# Nanobody variants against the penicillinase repressor

The target was the penicillinase repressor from Gammaproteobacteria.

Target sequence: MKPNSTELEILKLLWKKEPRTAREIHDAIEAEFAWSYSSTRKTLERMSEKGLLKPGELANKKTFTALVNKVPTLAAYAQDFAKSVLELDGPLPVAMFADSRLIEADELEELETLLDELNDKE

Starting nanobody, numbered sequentially along the chain: EVQLVESGGGLVQPGGSLTLSCAASGSSIFDDPVAWYRQAPGKKRELVAGIFPADLTFMADSVKGRFTISRDNAKNSVYLQMNSLRAEDTAVYYCAVARASDPDPLHWGQGTLVTVSS

The predicted pose of the binder on its target:
């Protein structure tokens, strides 16, 4: 299951700090998205139904945690693209992602390892 | 069915710049991976750059630092900004969108010619 752009922005918040309530998530993304709290709650519910988030409870408030991790999630995107779109026998070279703002320098090594593992399972 | 139309190609001198556009119609592409390819005469089509949802981008080594890929969801379009053009960038440039759920997942535009010549 691959998150869309909005879902990735929410996951990026949780990968930095979790768990979070729907209000905490909304307050953090409100400046980036011009959307209502109702839209945030609907999105969180849909993401939970898709298996991207796990609902939970902390201090009697409903919370959310990510069920998917950042680098494995991006590796799955890259592998699927390489095989399904580029028709490559192996993964995209990890250096191609080095200029992306989404990937930290220390994460490039983990991404390379995961892409190699995913390709070997073919 | 999504339809892609590239534009912005042309003749440019070395060191010049062009912006290529890939406009999509028929359906939205903002949740799909989109890539630019190019094919020079007598050569295989090669990947140039791509953009995933939430702006994860990748670039071929040959264009790093010179090309930038971006997306405008309101216009249902993807752009390739090409700076510091070189003769080896001469090619027909194609955009493609990947929809893994389709029986034929790769959808191509018609291509736009870029010629870099003195």
């Amino acid at each position: 299951m691959k998150p869309n752009s909005t879902e990735l922005e929410i996951l990026k918040l949780l990968w930095k700090k979790e768990p979070r309530t729907a209000r905490e998530i909304h307050d953090a993304i409100e400046a980036e998205f011009a959307w209502s709290y109702s839209s945030t709650r609907k999105t969180l519910e849909r993401m939970s139904e898709k298996g991207l988030l796990k609902p939970g409870e902390l201090a009697n408030k409903k919370t959310f945690t990510a069920l998917v991790n950042k680098v494995p999630t991006l590796a799955a995107y890259a592998q699927d693209f390489a095989k399904s779109v580029l028709e490559l026998d192996g993964p995209l070279p990890v250096a191609m992602f080095a200029d992306s703002r989404l990937i930290e320098a220390d994460e490039l090594e983990e991404l390379e390892t995961l892409l190699d593992e995913l390709n070997d399972k073919e | 069915e999504v339809q892609l139309v590239e534009s912005g190609g042309g003749l440019v001198q070395p060191g010049g710049s062009l912006t290529l556009s890939c406009a999509a119609s028929g359906s939205s592409i903002f949740d799909d991976p989109v890539a630019w390819y190019r094919q020079a005469p007598g050569k295989k089509r090669e990947l140039v750059a791509g953009i995933f949802p939430a702006d994860l981008t990748f670039m071929a080594d040959s264009v790093k630092g010179r090309f930038t890929i971006s997306r405008d969801n309101a216009k249902n379009s993807v752009y390739l900004q090409m700076n510091s053009l070189r003769a080896e960038d001469t090619a027909v440039y194609y955009c493609a969108v990947a929809r893994a759920s389709d029986p034929d997942p790769l959808h191509w535009g018609q291509g736009t010619l870029v010629t870099v010549s003195s």

The structures and the interface outcomes described here were all predicted by computer, not measured.

## CDR2 and neighbouring CDR1

The first candidate, F52E in the binder's CDR2, was a poorer predicted binder than the start. F52 had rested against Y77, A78 and F81 on a target helix, whereas the glutamate version could not be placed on the target reliably. Trading an aromatic ring for a charge probably removed hydrophobic contact and added a cost for stripping water from the carboxylate. The start remained the running best.

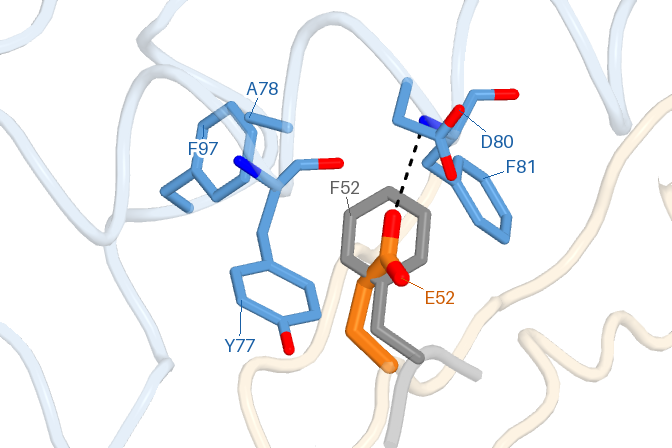
Binder edit F52E, with the old side chain in gray, the new one in orange, and target residues Y77, A78, D80, F81 and F97 in blue. Throughout, dashed lines are the polar contacts of just the one model drawn; only those that persist from model to model count as bonds in the text.

Combining F30Y in CDR1 with D55G in CDR2 gave a better predicted binder, and both edits were carried forward. Binder position 30 only grazed target S5 with either ring. D55 had brushed target S100, and G55 brushed both S100 and L102, while binder P53 gained contact with target Y77. Glycine may have let the CDR2 turn settle more comfortably, but neither edit was made alone, so the gain could not be assigned.

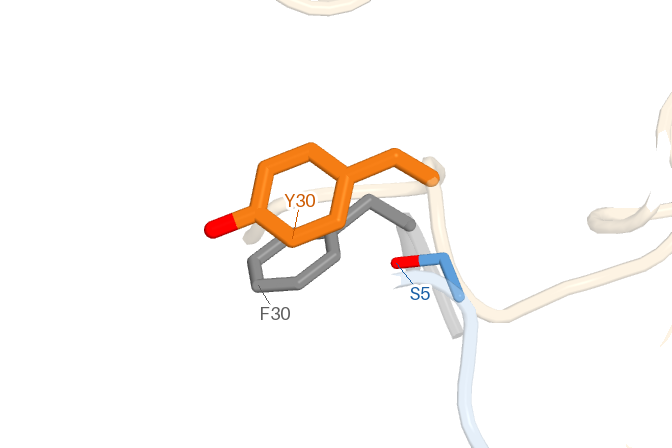
Binder edit F30Y beside target S5.

With G55A, the candidate was a poorer predicted binder than the running best. Alanine kept the same faint contact with target S100 and L102. Elsewhere, binder Y30 gained a backbone hydrogen bond to target S5 and binder Y37 met target L86, but binder P105 lost target V85. Even a methyl group in this turn may have been enough to shift how the nanobody sat.

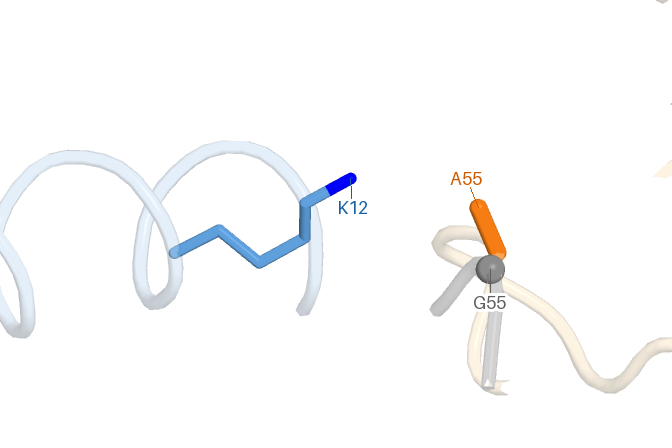
Binder edit G55A near target K12.

## The CDR2 strand and the CDR3 loop

M59G, at the end of CDR2, produced a far better predicted binder and joined the running best. The hydrogen bond between this residue's backbone and that of target M96 survived, as it needed no side chain. In the binder's framework, G65 gained a backbone hydrogen bond to target D99. Methionine may have fitted awkwardly here, and replacing it perhaps let the adjoining framework approach the target.

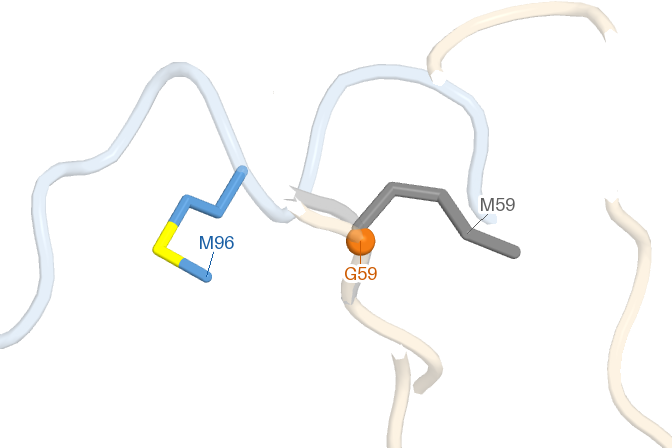
Binder edit M59G beside target M96.

The CDR3 edit P105G made a far poorer predicted binder. Proline had lain against target V85, and with glycine no dependable binding arrangement emerged. Proline supplies a nonpolar ring and restricts the backbone, while glycine does neither, so the edit plausibly cost both a contact and the shape of the loop.

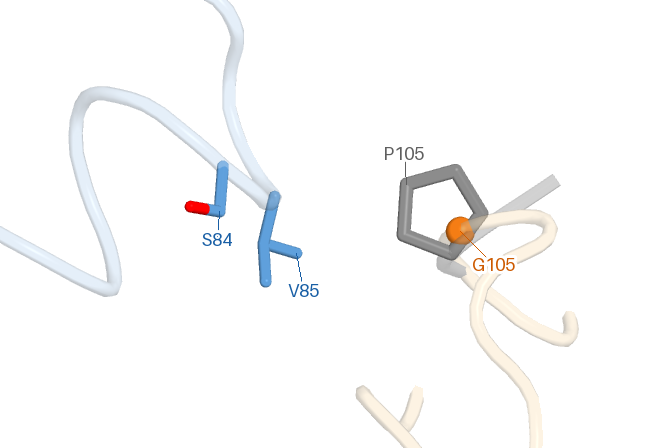
Binder edit P105G near target S84 and V85.

A candidate carrying T57I and P105A was also a much poorer predicted binder. Binder T57 had hydrogen-bonded to target S100 through both backbone and side chain, and P105 had covered target V85. After the edits, the nanobody's placement was uncertain. Isoleucine lacks threonine's hydroxyl and alanine lacks proline's ring, so either loss could have been responsible.

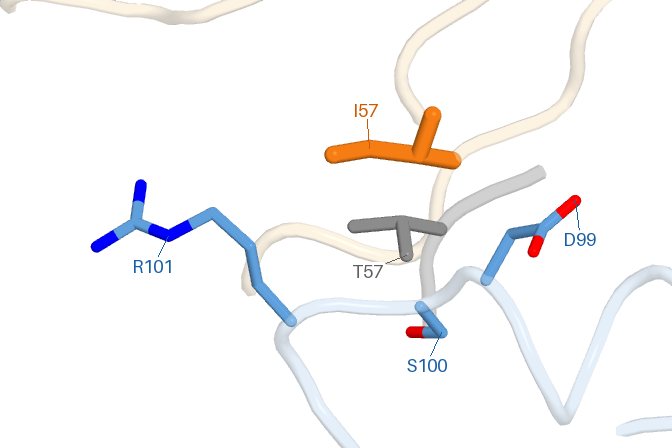
Binder edit T57I alongside target D99, S100 and R101.

## The CDR2 turn, its flanks and the CDR1 edge

A54G in the CDR2 turn yielded a better predicted binder, which became the running best. Alanine had touched target L8 and made a backbone hydrogen bond to target K12. Glycine gave up the L8 contact and kept the hydrogen bond. The contacts alone did not explain the gain, though glycine's wider range of backbone angles may have relieved strain in the turn.

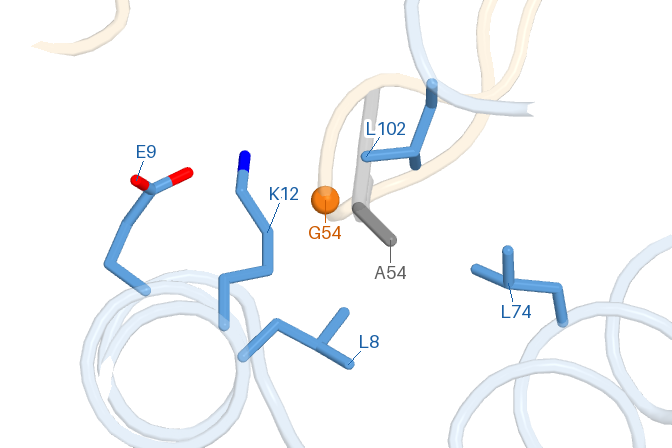
Binder edit A54G among target L8, E9, K12, L74 and L102.

Exchanging two CDR2 side chains through L56F and F58L left a far poorer predicted binder. L56 had nestled against target L74, F97 and I103, whereas F56 lost F97 and reached K70 and L102. L58 retained its predecessor's target partners, F81, M96 and F97.

The changes spread further. Binder A35 met target F81, and binder Y37 touched target V85 and hydrogen-bonded to its backbone. However, binder T57 lost its backbone bond to target S100, and binder A98 lost target F81 and V85. Since the amino acid composition was unchanged, the likely problem was shape, although this pair could not show which edit mattered.

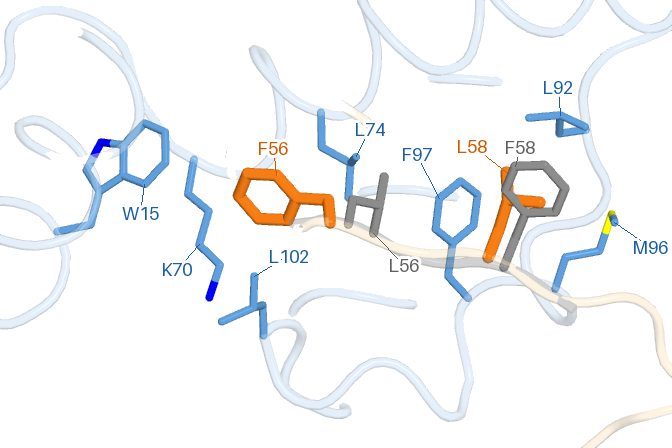
Binder edits L56F and F58L with target residues including K70, L74, M96, F97 and L102.

In CDR1, D31H resulted in a much poorer predicted binder. Aspartate had hydrogen-bonded to the backbone of target S5. Histidine also made such a bond and added contact with target N4, so the contacts offered no clear explanation. One possibility is that a small, negative side chain suited this spot at the start of a target helix, where exposed backbone NH groups often favor a carboxylate.

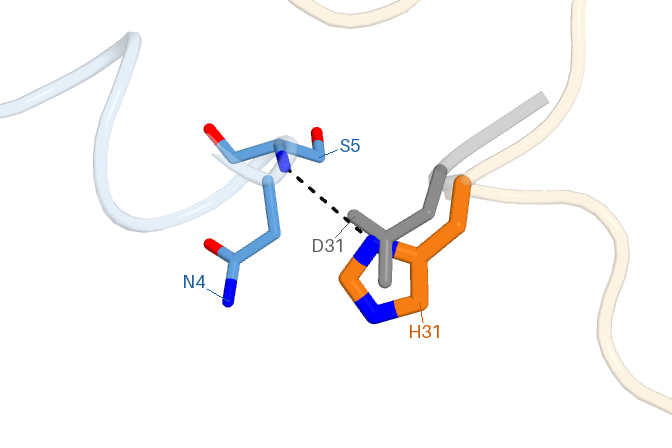
Binder edit D31H beside target N4 and S5.

Together, P53W and L56V gave a far poorer predicted binder. Binder P53 had leaned on target Y77, and L56 on target L74, F97 and I103, but the edited nanobody had no trustworthy docked position. Tryptophan could have crowded the interface or reshaped the turn, and the shorter valine could have fallen short of leucine's partners. Their effects were not separable.

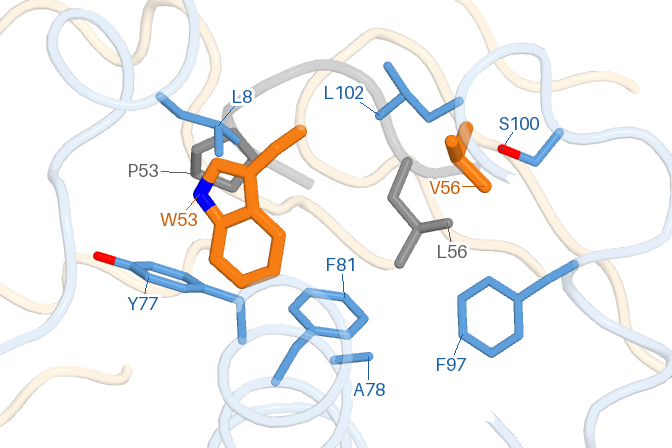
Binder edits P53W and L56V with target residues including L8, Y77, F81, F97 and L102.

F58L on its own was a far poorer predicted binder than the running best. Leucine again reached target F81, M96 and F97, yet in CDR3, A98 lost target F81 and P105 lost target V85. A new backbone hydrogen bond from binder Y30 to target S5 and contact between binder L47 and target L86 did not compensate.

The broad, flat ring of F58 probably seated the nanobody in a way leucine could not. This edit could have accounted for the earlier L56F and F58L result, leaving the effect of L56F unknown.

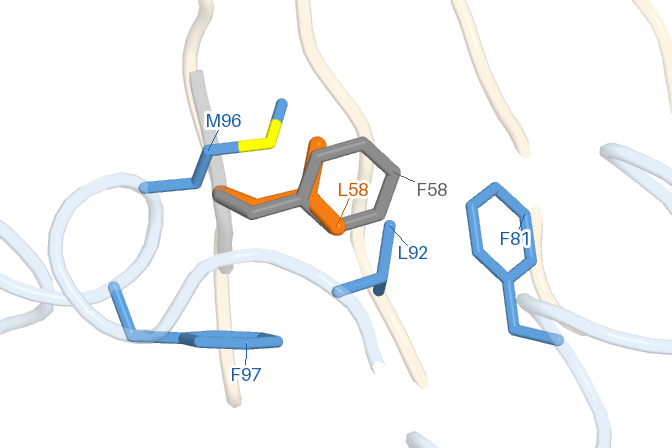
Binder edit F58L facing target F81, L92, M96 and F97.

Back in the CDR2 turn, G55I made a much poorer predicted binder. Glycine had only skimmed target S100 and L102, and with isoleucine the complex could not be modelled with confidence. Alanine had already hurt here, and the larger, branched side chain hurt more. That trend suggested a position with little room, or a backbone shape that glycine adopts most easily.

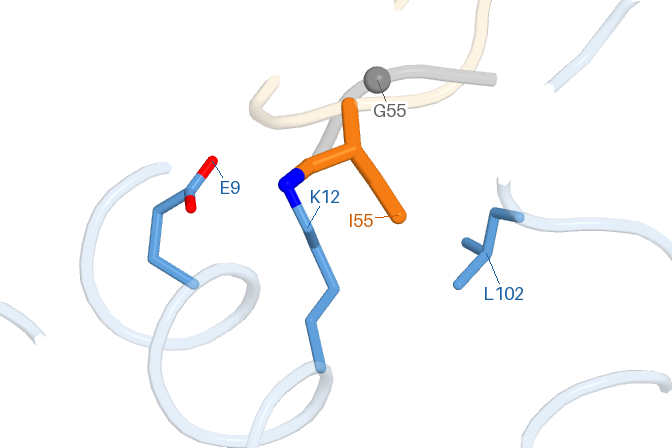
Binder edit G55I near target E9, K12 and L102.

A far poorer predicted binder also came from D31M. The binder's hydrogen bond to the backbone of target S5 disappeared, leaving methionine in only glancing contact with target N4 and S5. Because histidine had kept a hydrogen bond and still fared badly, aspartate's charge or compact geometry seemed a better explanation than the bond alone.

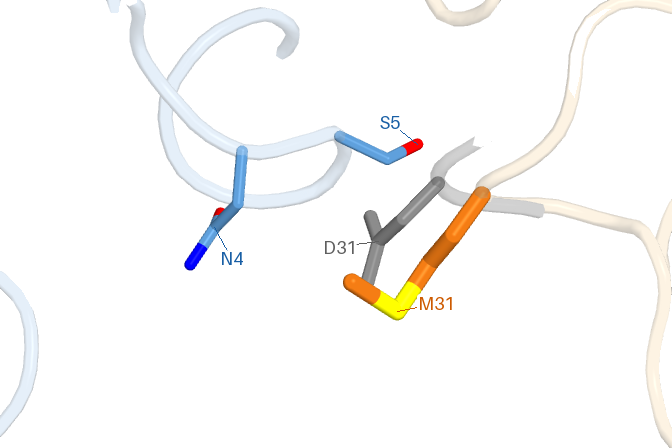
Binder edit D31M beside target N4 and S5.

## Along the target's F81 helix and M96–S100 stretch

The candidate with T57K and P105I was a far poorer predicted binder. Where binder T57 had hydrogen-bonded to target S100 and P105 had met target V85, there was now no reliable arrangement to inspect. Lysine is long and flexible, an unlikely substitute for a short hydroxyl side chain, and isoleucine is nonpolar but lacks proline's constraint. As T57 had again changed together with P105, its own importance stayed unresolved.

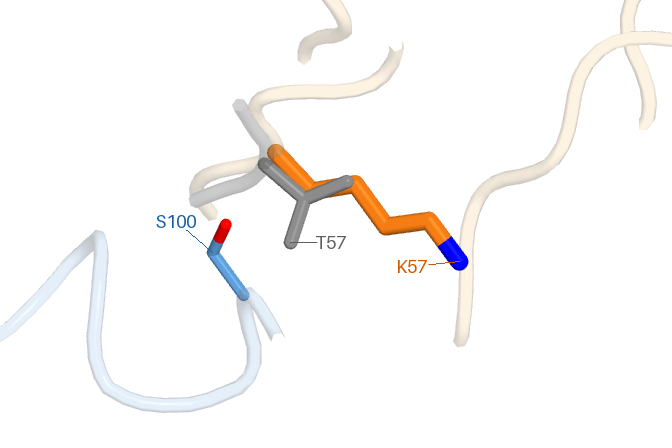
Binder edit T57K beside target S100.

A100V in CDR3 left the candidate about equal to the running best as a predicted binder, and it was not carried forward. Alanine had sat at the fringe of target D80, S84 and V85, while valine made firmer contact with V85. This position apparently had room for a somewhat larger side chain, but the added nonpolar contact brought no clear benefit.

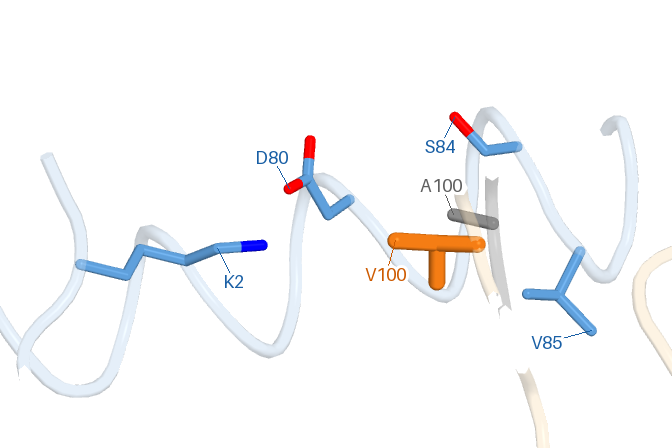
Binder edit A100V with target K2, D80, S84 and V85.

With F52V, the nanobody became a much poorer predicted binder. Phenylalanine had spanned target Y77, A78 and F81, and the valine version found no convincing position on the target. Both a charged replacement and a small nonpolar one had now fared poorly, suggesting that the site needed the ring's reach and flat surface as well as its hydrophobicity.

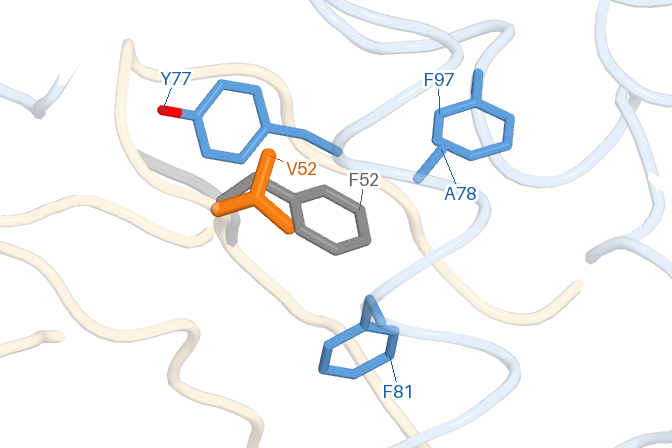
Binder edit F52V facing target Y77, A78, F81 and F97.

G59Y gave a predicted binder roughly on a par with the running best, which kept its glycine. Tyrosine preserved the backbone hydrogen bond with target M96 and added contact with target D99. Its tolerance argued against reading the M59G gain as a simple need for a small residue. More likely, methionine in particular suited the site poorly, while tyrosine found a place for its ring.

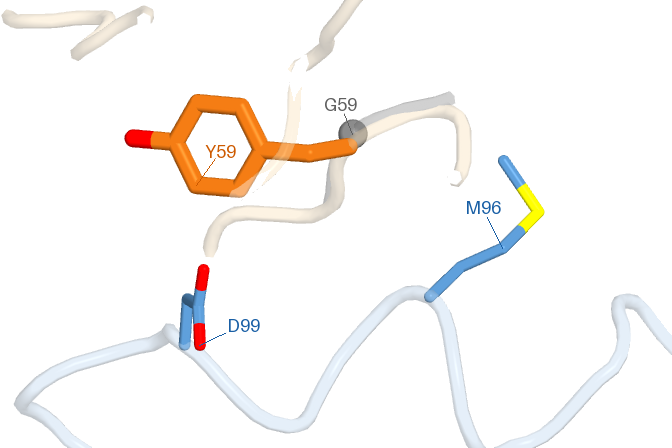
Binder edit G59Y beside target M96 and D99.

## The whole interface

The best design overall carried F30Y, A54G, D55G and M59G. It was a far better predicted binder than the start, and its interface was modelled with confidence.

Final sequence: EVQLVESGGGLVQPGGSLTLSCAASGSSIYDDPVAWYRQAPGKKRELVAGIFPGGLTFGADSVKGRFTISRDNAKNSVYLQMNSLRAEDTAVYYCAVARASDPDPLHWGQGTLVTVSS

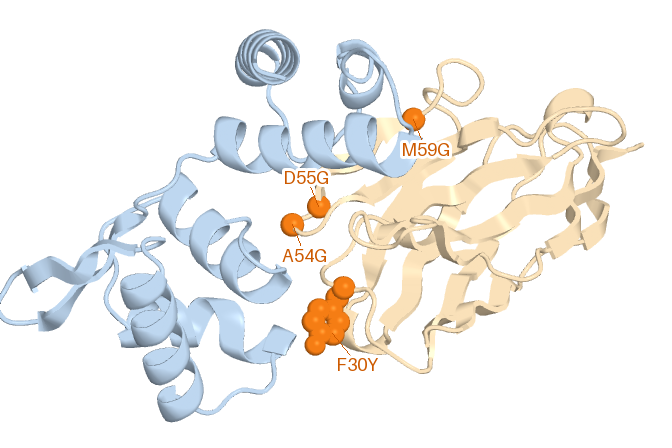
The final complex, with the target in pale blue, the binder in pale orange and the side chains that differ from the start as orange spheres.

The predictions favored a binder that covered the target's hydrophobic surface around Y77, F81, V85, M96 and F97 with well-fitted side chains. Phenylalanine at binder positions 52 and 58 and proline at 105 each had direct support from single edits. Binder P33, A98 and L106 added nonpolar contact but were never varied. Binder P53 and L56 also looked worth keeping, although they were changed only in pairs.

Around that surface, the predictions favored aspartate at binder position 31, facing the backbone of target S5, and glycine at 54 and 55 in the CDR2 turn. Binder position 59 bonded to target M96 through its backbone and did about equally well with glycine or tyrosine. The hydrogen bonds from binder T57 to target S100 made threonine the cautious choice there, while binder position 100 accepted alanine or valine.

The edits to avoid, by these predictions, were shrinking or charging the binder's central aromatic residues, adding bulk at 55, returning to methionine at 59, putting histidine or methionine at 31, and removing the proline at 105. Extra contacts elsewhere did not make up for a disturbed fit against target F81 and V85.